# Two Helices on a Charged Surface: A Minibinder Case Study on a Clostridium Sigma Factor

The target was a sigma factor from Clostridium, or possibly a single domain of one. Sigma factors direct bacterial RNA polymerase to its promoters. The binder was a minibinder of 89 residues. Structures and binding changes alike were computed, and nothing here was measured in the laboratory.

Target sequence: MAYSKYYYKKAEEMLSEYTMLQSEIKNLELDIEESEKEYKGCGAIAYEERTSSTNAFNSSVENEMLSRRKRMDSLVDLKRSKEIRVERINNALEVLNNKEIRIIELKFFSERKKSWTNVSRKIDMCEAWCRKLKDRAIEKMIPILFVFEVSSEKVAKK

Starting binder sequence: MSRRRRHLLREIVKLAKFIAALAAEIAARKDSNNPDPETDEELWEDLKDLLQMLRETVNEFIDELNGDSGGGGPHRRPRPRRRRRRRDQ

Here is the predicted structure of the unmutated complex.
């Protein structure tokens, strides 16, 4: 084992979250689209109210527009944060060979989390070998996923 | 036969089948005259790892056969893992 167990556990956690992150990004895209419609609607109301309302009413509409803008900005920031996490995983996957990619996909990326029994049956390999390939794959991914930390900790190599 | 014996035996069969298929692939690539040294090295590394895994699994199975003979053997006692005596005589 070339790295501390912390990195192996952290990498597996990231892989387990991968498909959930992709689904969350899709829903955030919908939330942003809905927020844009509300903001445009609020702007239309603010224009109409400005032509016929008092200063107190105008201040209330302005506060609502600022709140909706802040919500939209928070959604965009959250979506980008999740996209960055997915992109980091994608970069790490590029160092794997076809067998290693297939194991990671079956174990971590399928719609249902698969047992090692199911993974081994799908690729017609024994469970012990599937686990070995998973460990090799994660070991290759660690220096990419944690490039700053590993560069700072070159002494942890065994 | 115990559940552990059946499990180990199934693992041995799977490993042996896969090792044989991998060895045949390596031999076929040697005959093809189309060298791909990166793929060849990966296949050799895989074969080495699989052979090591088979050795470990076979050792566990042999240990089970020697230690789990109660179902078919004359006697069987659990052996606590004490310091091994040297084989003096």
């Amino acid at each position: 084992m070339a790295y501390s167990k912390y990195y192996y556990k952290k990498a597996e956690e990231m892989l387990s979250e991968y498909t959930m992150l992709q689904s969350e990004i899709k829903n955030l895209e919908l939330d942003i689209e809905e927020s844009e419609k509300e903001y445009k609607g609020c702007g239309a109301i603010a224009y109409e109210e400005r032509t016929s309302s008092t200063n107190a009413f105008n201040s209330s509409v302005e506060n609502e527009m600022l709140s909706r803008r802040k919500r939209m900005d928070s959604l965009v920031d959250l979506k980008r944060s999740k996209e960055i996490r997915v992109e980091r995983i994608n970069n790490a996957l590029e160092v794997l060979n076809n067998k290693e990619i297939r194991i990671i996909e079956l174990k971590f990326f399928s719609e249902r989390k698969k047992s090692w029994t199911n993974v081994s049956r799908k690729i017609d390999m024994c469970e012990a070998w599937c686990r070995k390939l998973k460990d090799r794959a994660i070991e290759k991914m660690i220096p990419i996923l944690f490039v700053f930390e590993v560069s700072s900790e070159k002494v942890a190599k065994k | 036969m115990s559940r552990r014996r059946r499990h180990l035996l199934r693992e041995i069969v799977k490993l042996a089948k896969f090792i044989a298929a991998l060895a045949a692939e390596i031999a076929a690539r040697k005959d093809s005259n189309n060298p791909d040294p990166e793929t060849d090295e990966e296949l050799w590394e895989d074969l080495k790892d699989l052979l090591q895994m088979l050795r470990e699994t076979v050792n566990e199975f042999i240990d089970e056969l020697n230690g789990d003979s109660g179902g078919g053997g004359p006697h069987r006692r659990p052996r606590p893992r004490r310091r091994r005596r040297r084989r003096d005589q």

The site lay toward the end of the target chain. Its helices offered Lys99, Glu100, Ser120, Arg121, Glu127, Ala128, Trp129, Arg131, Lys132, Arg136 and Lys140, and its loops offered Asn97, Asp124, Met125 and Cys126. Basic side chains were thus plentiful, with a few acids and a small nonpolar area among them. The starting binder had no dependable modelled arrangement on this surface, so its original contacts could not be described.

## 1. H7Y/K14L

Two mutations were made in the binder's first helix: His7 became Tyr and Lys14 became Leu. What the old residues touched was unknown, for want of a reliable starting model.

The double mutant was predicted to improve binding, and it became the working design. In its model, Tyr7 hydrogen-bonded to the target's Glu127 and rested against it, while Leu14 lay against Asp124, Met125 and Cys126. A nonpolar side chain probably suited Met125 and Cys126 better than a charged one, but the pair was tested together and the credit cannot be divided.

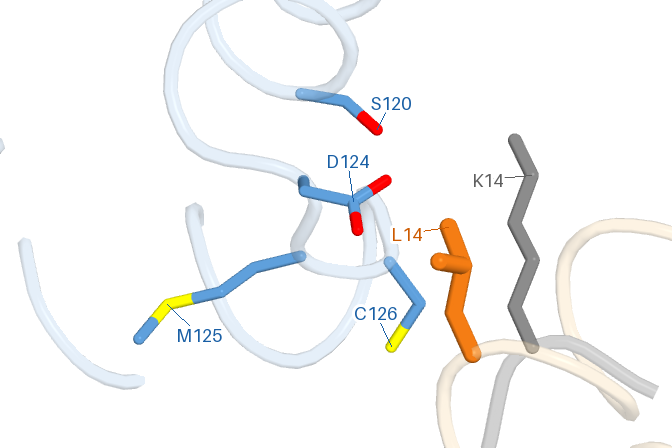
K14L in the binder, with the old side chain in gray, the new one in orange and target residues Ser120, Asp124, Met125 and Cys126 in blue. These views use one predicted model apiece and draw its polar contacts as dashes; a bond that most other predictions lack is treated as absent in the text.

## 2. D31G

Asp31, late in the binder's first helix, was replaced by Gly. The aspartate had no lasting contact with the target.

Predicted binding was essentially unchanged, and the working design was kept. Gly31 made no lasting contact either, so the interface probably did not depend on the side chain here.

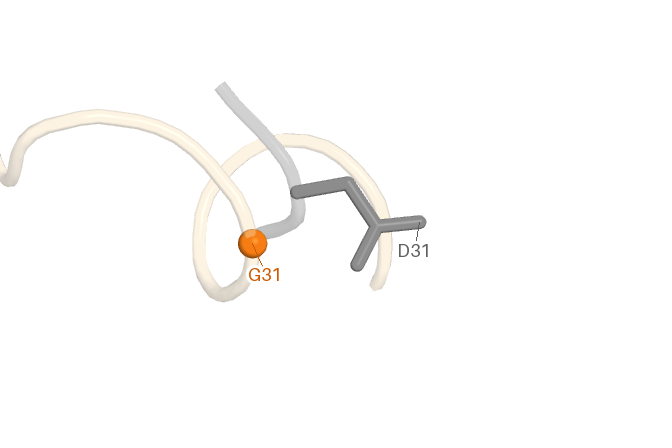
D31G in the binder, with no target residue close enough to be drawn.

## 3. E11Y

Glu11 of the binder's first helix was changed to Tyr. The glutamate had lain against the target's Cys126 and Glu127, and its side chain had hydrogen-bonded to the backbone of Glu127 and Ala128.

This mutant was predicted to impair binding severely, and the working design stood. No trustworthy arrangement was modelled for Tyr11. The likely reason is that the larger, uncharged tyrosine could not replace the compact acid in its backbone hydrogen bonds.

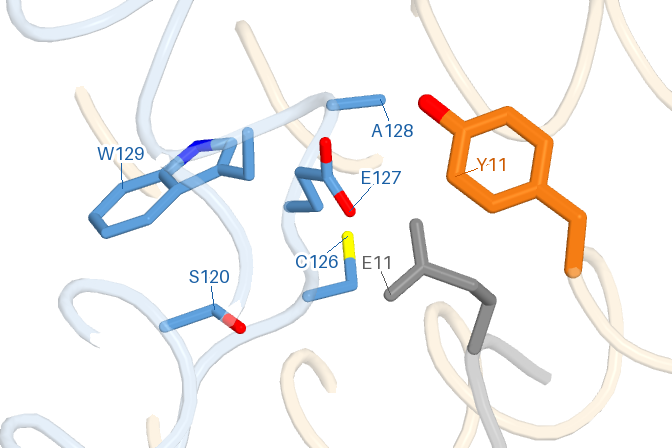
E11Y in the binder, with target residues Ser120, Cys126, Glu127, Ala128 and Trp129.

## 4. L14R/E42Y

Leu14, in the first helix, became Arg, and Glu42, in the second, became Tyr. Leu14 had rested against the target's Asp124, Met125 and Cys126, while Glu42 had formed a salt bridge with Arg136.

Binding was predicted to be greatly impaired, so the double mutant was not carried forward. Neither new residue had a reliable modelled position. Losing the acid opposite Arg136 may have contributed, as may placing a charge beside Met125 and Cys126, but the two effects were not separated.

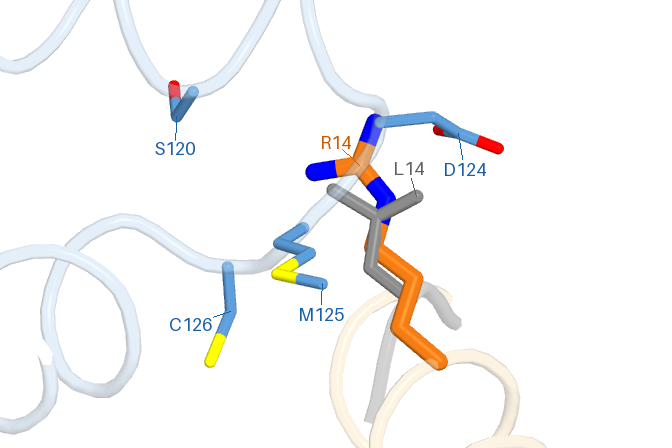
L14R in the binder, with target residues Ser120, Asp124, Met125 and Cys126.

## 5. Y7W

Tyr7 was replaced by Trp. The tyrosine had both hydrogen-bonded to the target's Glu127 and lain against it.

The mutant was predicted to impair binding, and Tyr7 stayed. Trp7 still rested against Glu127 but no longer hydrogen-bonded to it, and the binder's Glu11 lost its hydrogen bond to the backbone of Ala128. Aromatic bulk alone was apparently not enough; the lost polar contacts may account for the decline.

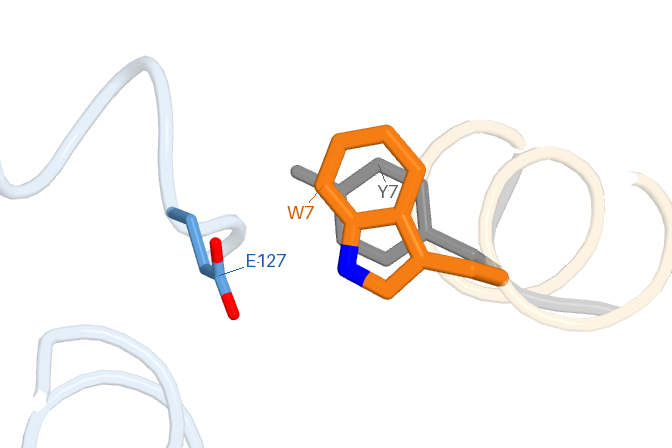
Y7W in the binder, with target residue Glu127.

## 6. L50R

Leu50, in the binder's second helix, was changed to Arg. The leucine had lain against the target's Trp129.

A large impairment of binding was predicted, and the working design remained in place. Arg50 had no dependable modelled position. A charged side chain was probably a poor substitute for a nonpolar one against Trp129, in a neighborhood that already held the basic Lys132.

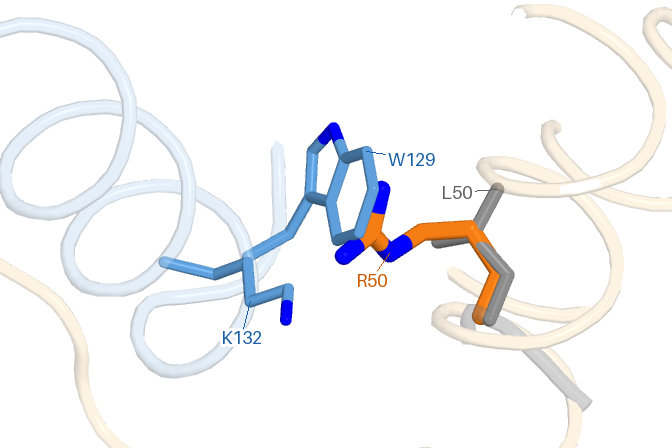
L50R in the binder, with the mutant laid onto the earlier design's pose and target residues Trp129 and Lys132 shown.

## 7. L15I

Leu15 of the first helix became Ile, a side chain of the same size and polarity but different branching. Leu15 had rested against the target's Cys126.

Even so, the mutant was predicted to impair binding, and it was set aside. Ile15 kept the contact with Cys126, but Glu11 of the binder lost its hydrogen bond to the backbone of Ala128. The altered shape may have disturbed that neighbor, though the contacts do not show how.

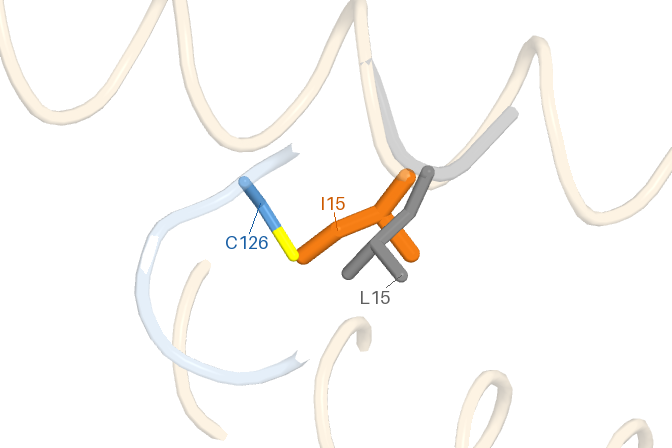
L15I in the binder, with target residue Cys126.

## 8. Y7H

Tyr7 was returned to His, the starting residue, while Leu14 was retained. At stake were the tyrosine's hydrogen bond to the target's Glu127 and its contact with that residue.

Binding was predicted to be impaired, and Tyr7 was kept. His7 made only slight contact with Glu127. The smaller ring probably covered less of the glutamate, and the hydrogen bond was gone. With Leu14 held constant, this comparison isolated a predicted benefit of tyrosine at position 7.

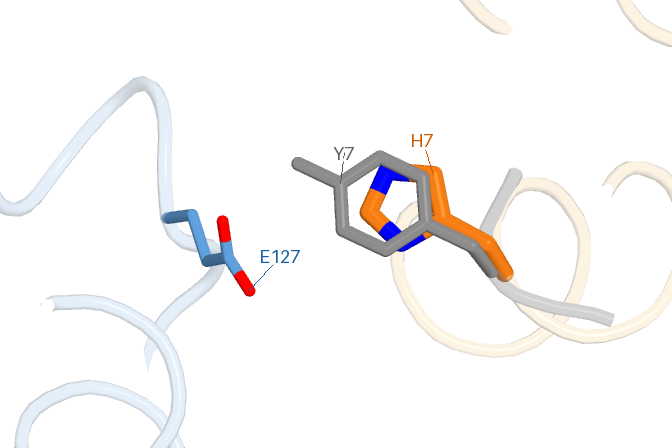
Y7H in the binder, with target residue Glu127.

## 9. R10E

Arg10 in the first helix was changed to Glu, reversing its charge. The arginine had hydrogen-bonded to the target's Ser120.

The prediction was again of impaired binding, and the working design was unchanged. Glu10 could not be placed reliably. Loss of the link to Ser120 is a plausible cause, but the contacts do not settle the matter, since the target's nearby Arg121 might have been expected to welcome an acid.

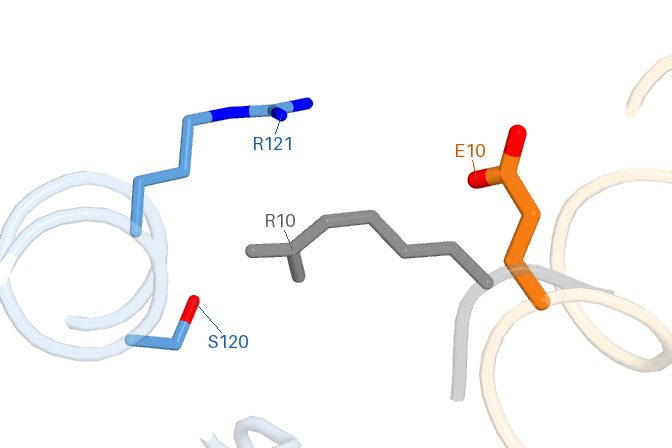
R10E in the binder, with target residues Ser120 and Arg121.

## 10. R10P/D49T

Arg10 became Pro, and Asp49, in the second helix, became Thr. Arg10 had hydrogen-bonded to the target's Ser120. Asp49 had lain against Trp129 and Lys132 and formed a salt bridge with Lys132.

The pair was predicted to impair binding severely and was not adopted. No reliable position was modelled for either new residue. Proline tends to disrupt helices, and threonine carries no charge to pair with Lys132; either change could have done the damage.

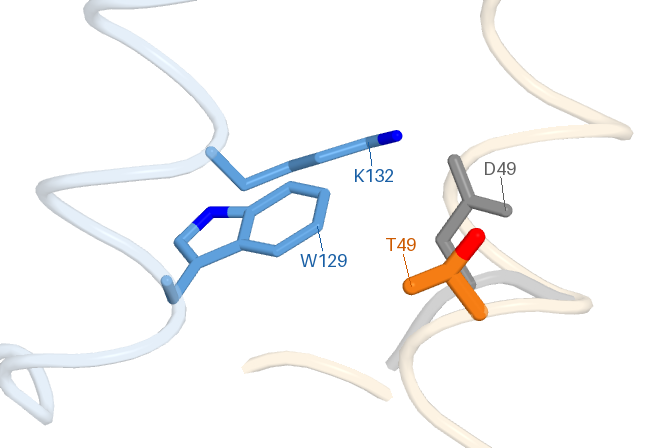
D49T in the binder, with target residues Trp129 and Lys132.

## 11. F18S

Phe18 of the first helix was replaced by Ser. The phenylalanine had rested against the target's Met125 and Trp129.

The mutant was predicted to improve binding and became the new working design. Ser18 made only marginal contact with Met125 and Trp129. Elsewhere, the binder's Glu42 gained a salt bridge with Lys140, while Tyr7 lost its contacts with Glu127 and Glu11 no longer lay against that residue. The new salt bridge may have helped, but the contacts as a whole do not explain the gain.

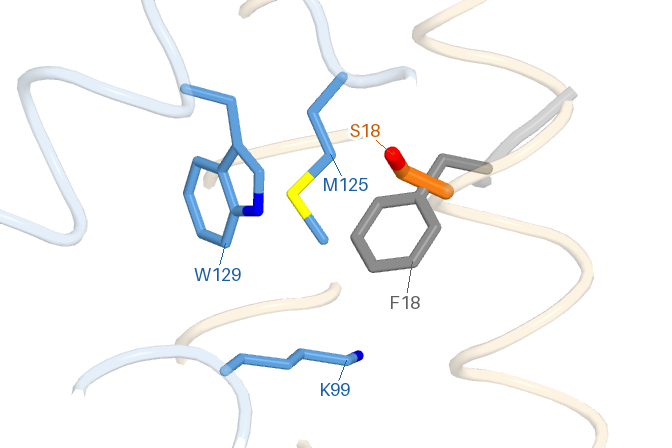
F18S in the binder, with target residues Lys99, Met125 and Trp129.

## 12. L14M/E42D

Leu14 became Met, and Glu42 became Asp, a shorter acid. Leu14 had lain against the target's Asp124, Met125 and Cys126. Glu42 had formed salt bridges with Arg136 and Lys140, resting against the former, with the like-charged Glu100 close by.

Mild as these mutations look, binding was predicted to be greatly impaired, and the working design was retained. Neither new residue could be placed dependably. Polarity and charge type were preserved, so they do not explain the result; aspartate's shorter reach is one possibility, but the mutations were not tested apart.

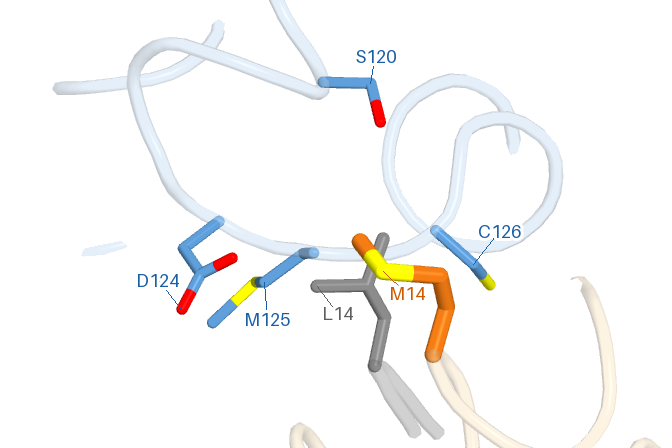
L14M in the binder, with target residues Ser120, Asp124, Met125 and Cys126.

## 13. K17L/E42K

Lys17, in the first helix, became Leu, and Glu42 became Lys. Lys17 had formed a salt bridge with the target's Asp124, and Glu42 had bridged Arg136 and Lys140.

This double mutant was predicted to impair binding, and neither mutation was kept. Leu17 made no lasting contact, and Lys42 sat near Lys140, which carries the same charge. Loss of favorable charge pairing at both positions probably mattered, in unknown proportion.

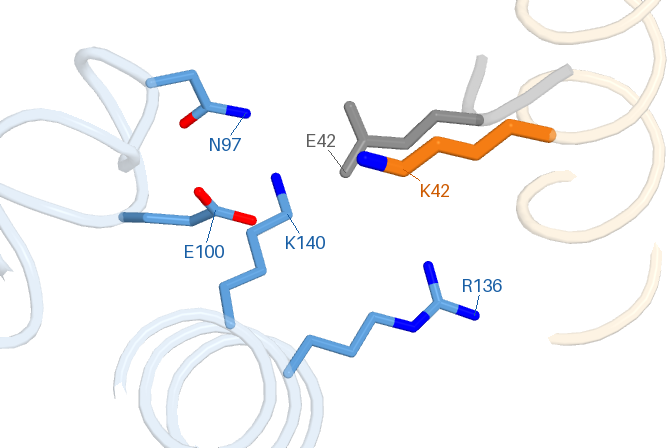
E42K in the binder, with target residues Asn97, Glu100, Arg136 and Lys140.

## 14. L15S/E42Q

Leu15 became Ser, and Glu42 became Gln, which is similar in size but uncharged. Leu15 had lain against the target's Cys126, while Glu42 had held its salt bridges with Arg136 and Lys140.

Impaired binding was predicted once more, and the working design stayed as it was. Ser15 scarcely met Cys126, Gln42 scarcely met Arg136, and the binder's Asp49 no longer rested against Lys132. Removing the charge at 42 and the nonpolar bulk at 15 could each have contributed.

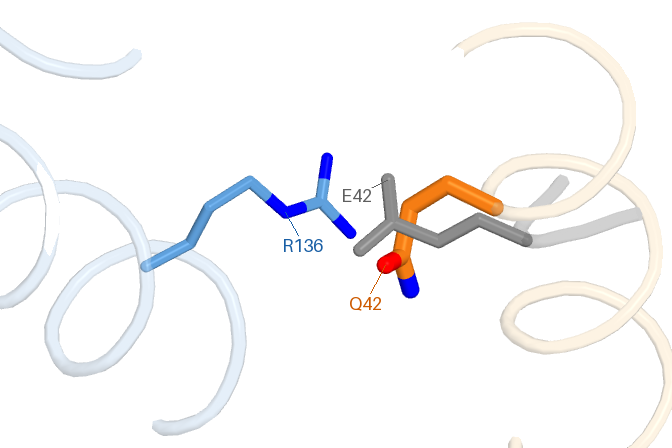
E42Q in the binder, with the old binder laid onto the new pose and target residue Arg136 shown.

## 15. M53I

Met53, in the second helix, was changed to Ile. The methionine had rested against the target's Ala128, Trp129 and Lys132.

The mutant was predicted to improve binding and became the working design. Ile53 touched the same three residues. Tyr7 regained its hydrogen bond and contact with Glu127, and Glu11 again lay against that residue. These recovered contacts may explain the gain, though how position 53 influenced them is not evident.

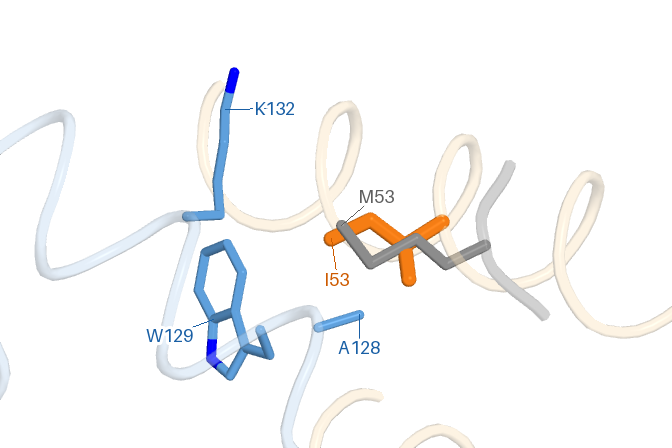
M53I in the binder, with target residues Ala128, Trp129 and Lys132.

## 16. R87E

Arg87, in the binder's basic tail, was replaced by Glu. The arginine had no lasting contact with the target.

Despite the reversed charge, predicted binding was about the same, and the working design was kept. Glu87 also made no lasting contact, which probably accounts for the small effect.

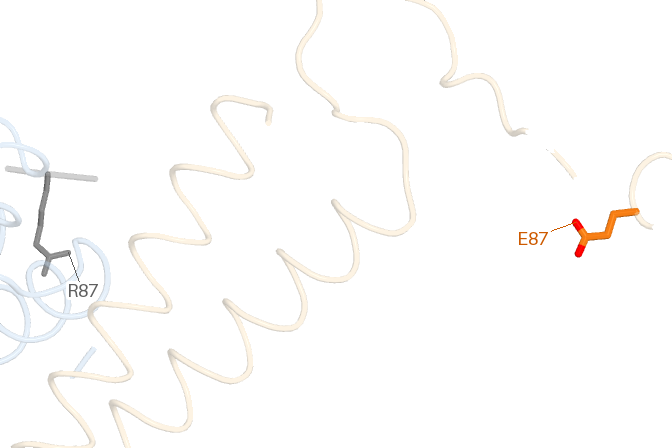
R87E in the binder, with the old binder laid onto the new pose and no target residue close enough to be drawn.

## 17. D31G

The Asp31 to Gly mutation was tested again, now alongside Ser18 and Ile53. Asp31 still had no lasting contact with the target.

Predicted binding again barely moved, and Asp31 remained. Gly31 touched nothing steadily, consistent with a position outside the interface.

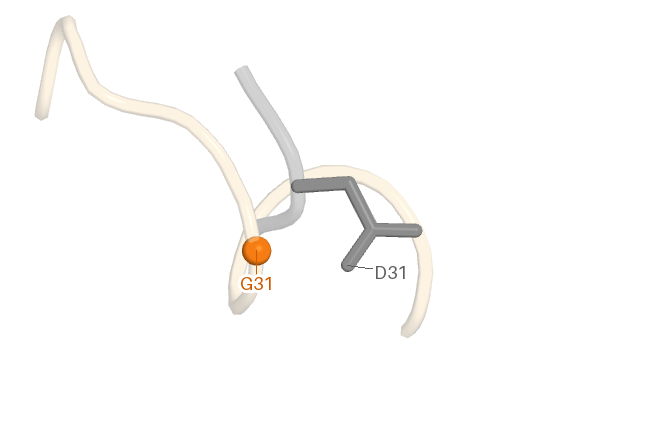
D31G in the binder, with no target residue close enough to be drawn.

## The resulting design

The overall best was the design established by M53I, which carried H7Y, K14L, F18S and M53I. It was predicted to bind far better than the starting sequence, and its interface was modelled with confidence.

Final binder sequence: MSRRRRYLLREIVLLAKSIAALAAEIAARKDSNNPDPETDEELWEDLKDLLQILRETVNEFIDELNGDSGGGGPHRRPRPRRRRRRRDQ

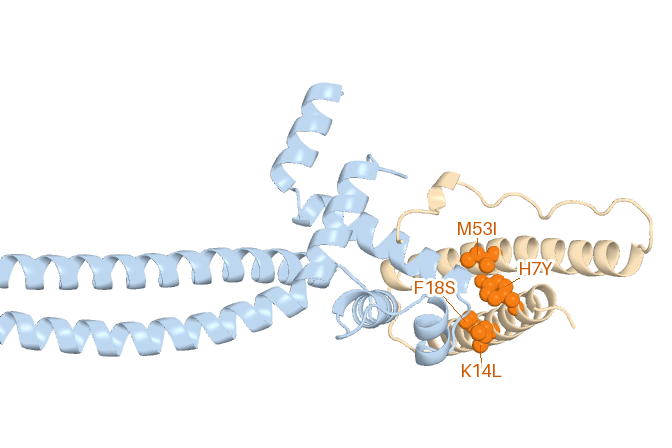
The whole final complex, with the target in pale blue, the binder in pale orange and the side chains that differ from the start as orange spheres.

## What this target wants from a binder

The predictions favored a binder that presents two helices, each combining nonpolar contacts with well-placed charges. On the first helix, position 7 favored tyrosine, which could both cover and hydrogen-bond to the target's Glu127; tryptophan and histidine each fared worse alone. Position 11 favored glutamate, whose side chain reached the backbone of Glu127 and Ala128. Arginine served best at position 10, beside Ser120. Leucine was preferred at 15, against Cys126, where even isoleucine was predicted to be weaker.

Leucine at 14, against Asp124, Met125 and Cys126, and lysine at 17, paired with Asp124, also appear worth keeping. That advice is less certain, because their alternatives were tested only alongside other mutations. Serine was favored over phenylalanine at 18, for reasons the contacts leave open.

On the second helix, the acids faced the target's basic residues. In the final model, Glu42 paired with Lys140 and hydrogen-bonded to Asn97, Asp46 paired with Lys99 and Arg136, and Asp49 paired with Arg136. Every replacement at 42 accompanied a predicted loss, but always with a second mutation; Asp49 was tested only in a pair, and Asp46 not at all. Between these acids and the first helix's contacts, Trp129 called for nonpolar neighbors: leucine at 50 and isoleucine at 53.

The clearest things to avoid were a basic residue at 50, tyrosine in place of Glu11, and loss of the tyrosine at 7. Basic or uncharged residues at 42 and proline within the first helix also look unwise, though neither was tested alone. Positions 31 and 87, which lay outside the interface, tolerated the changes tried and offered little predicted gain.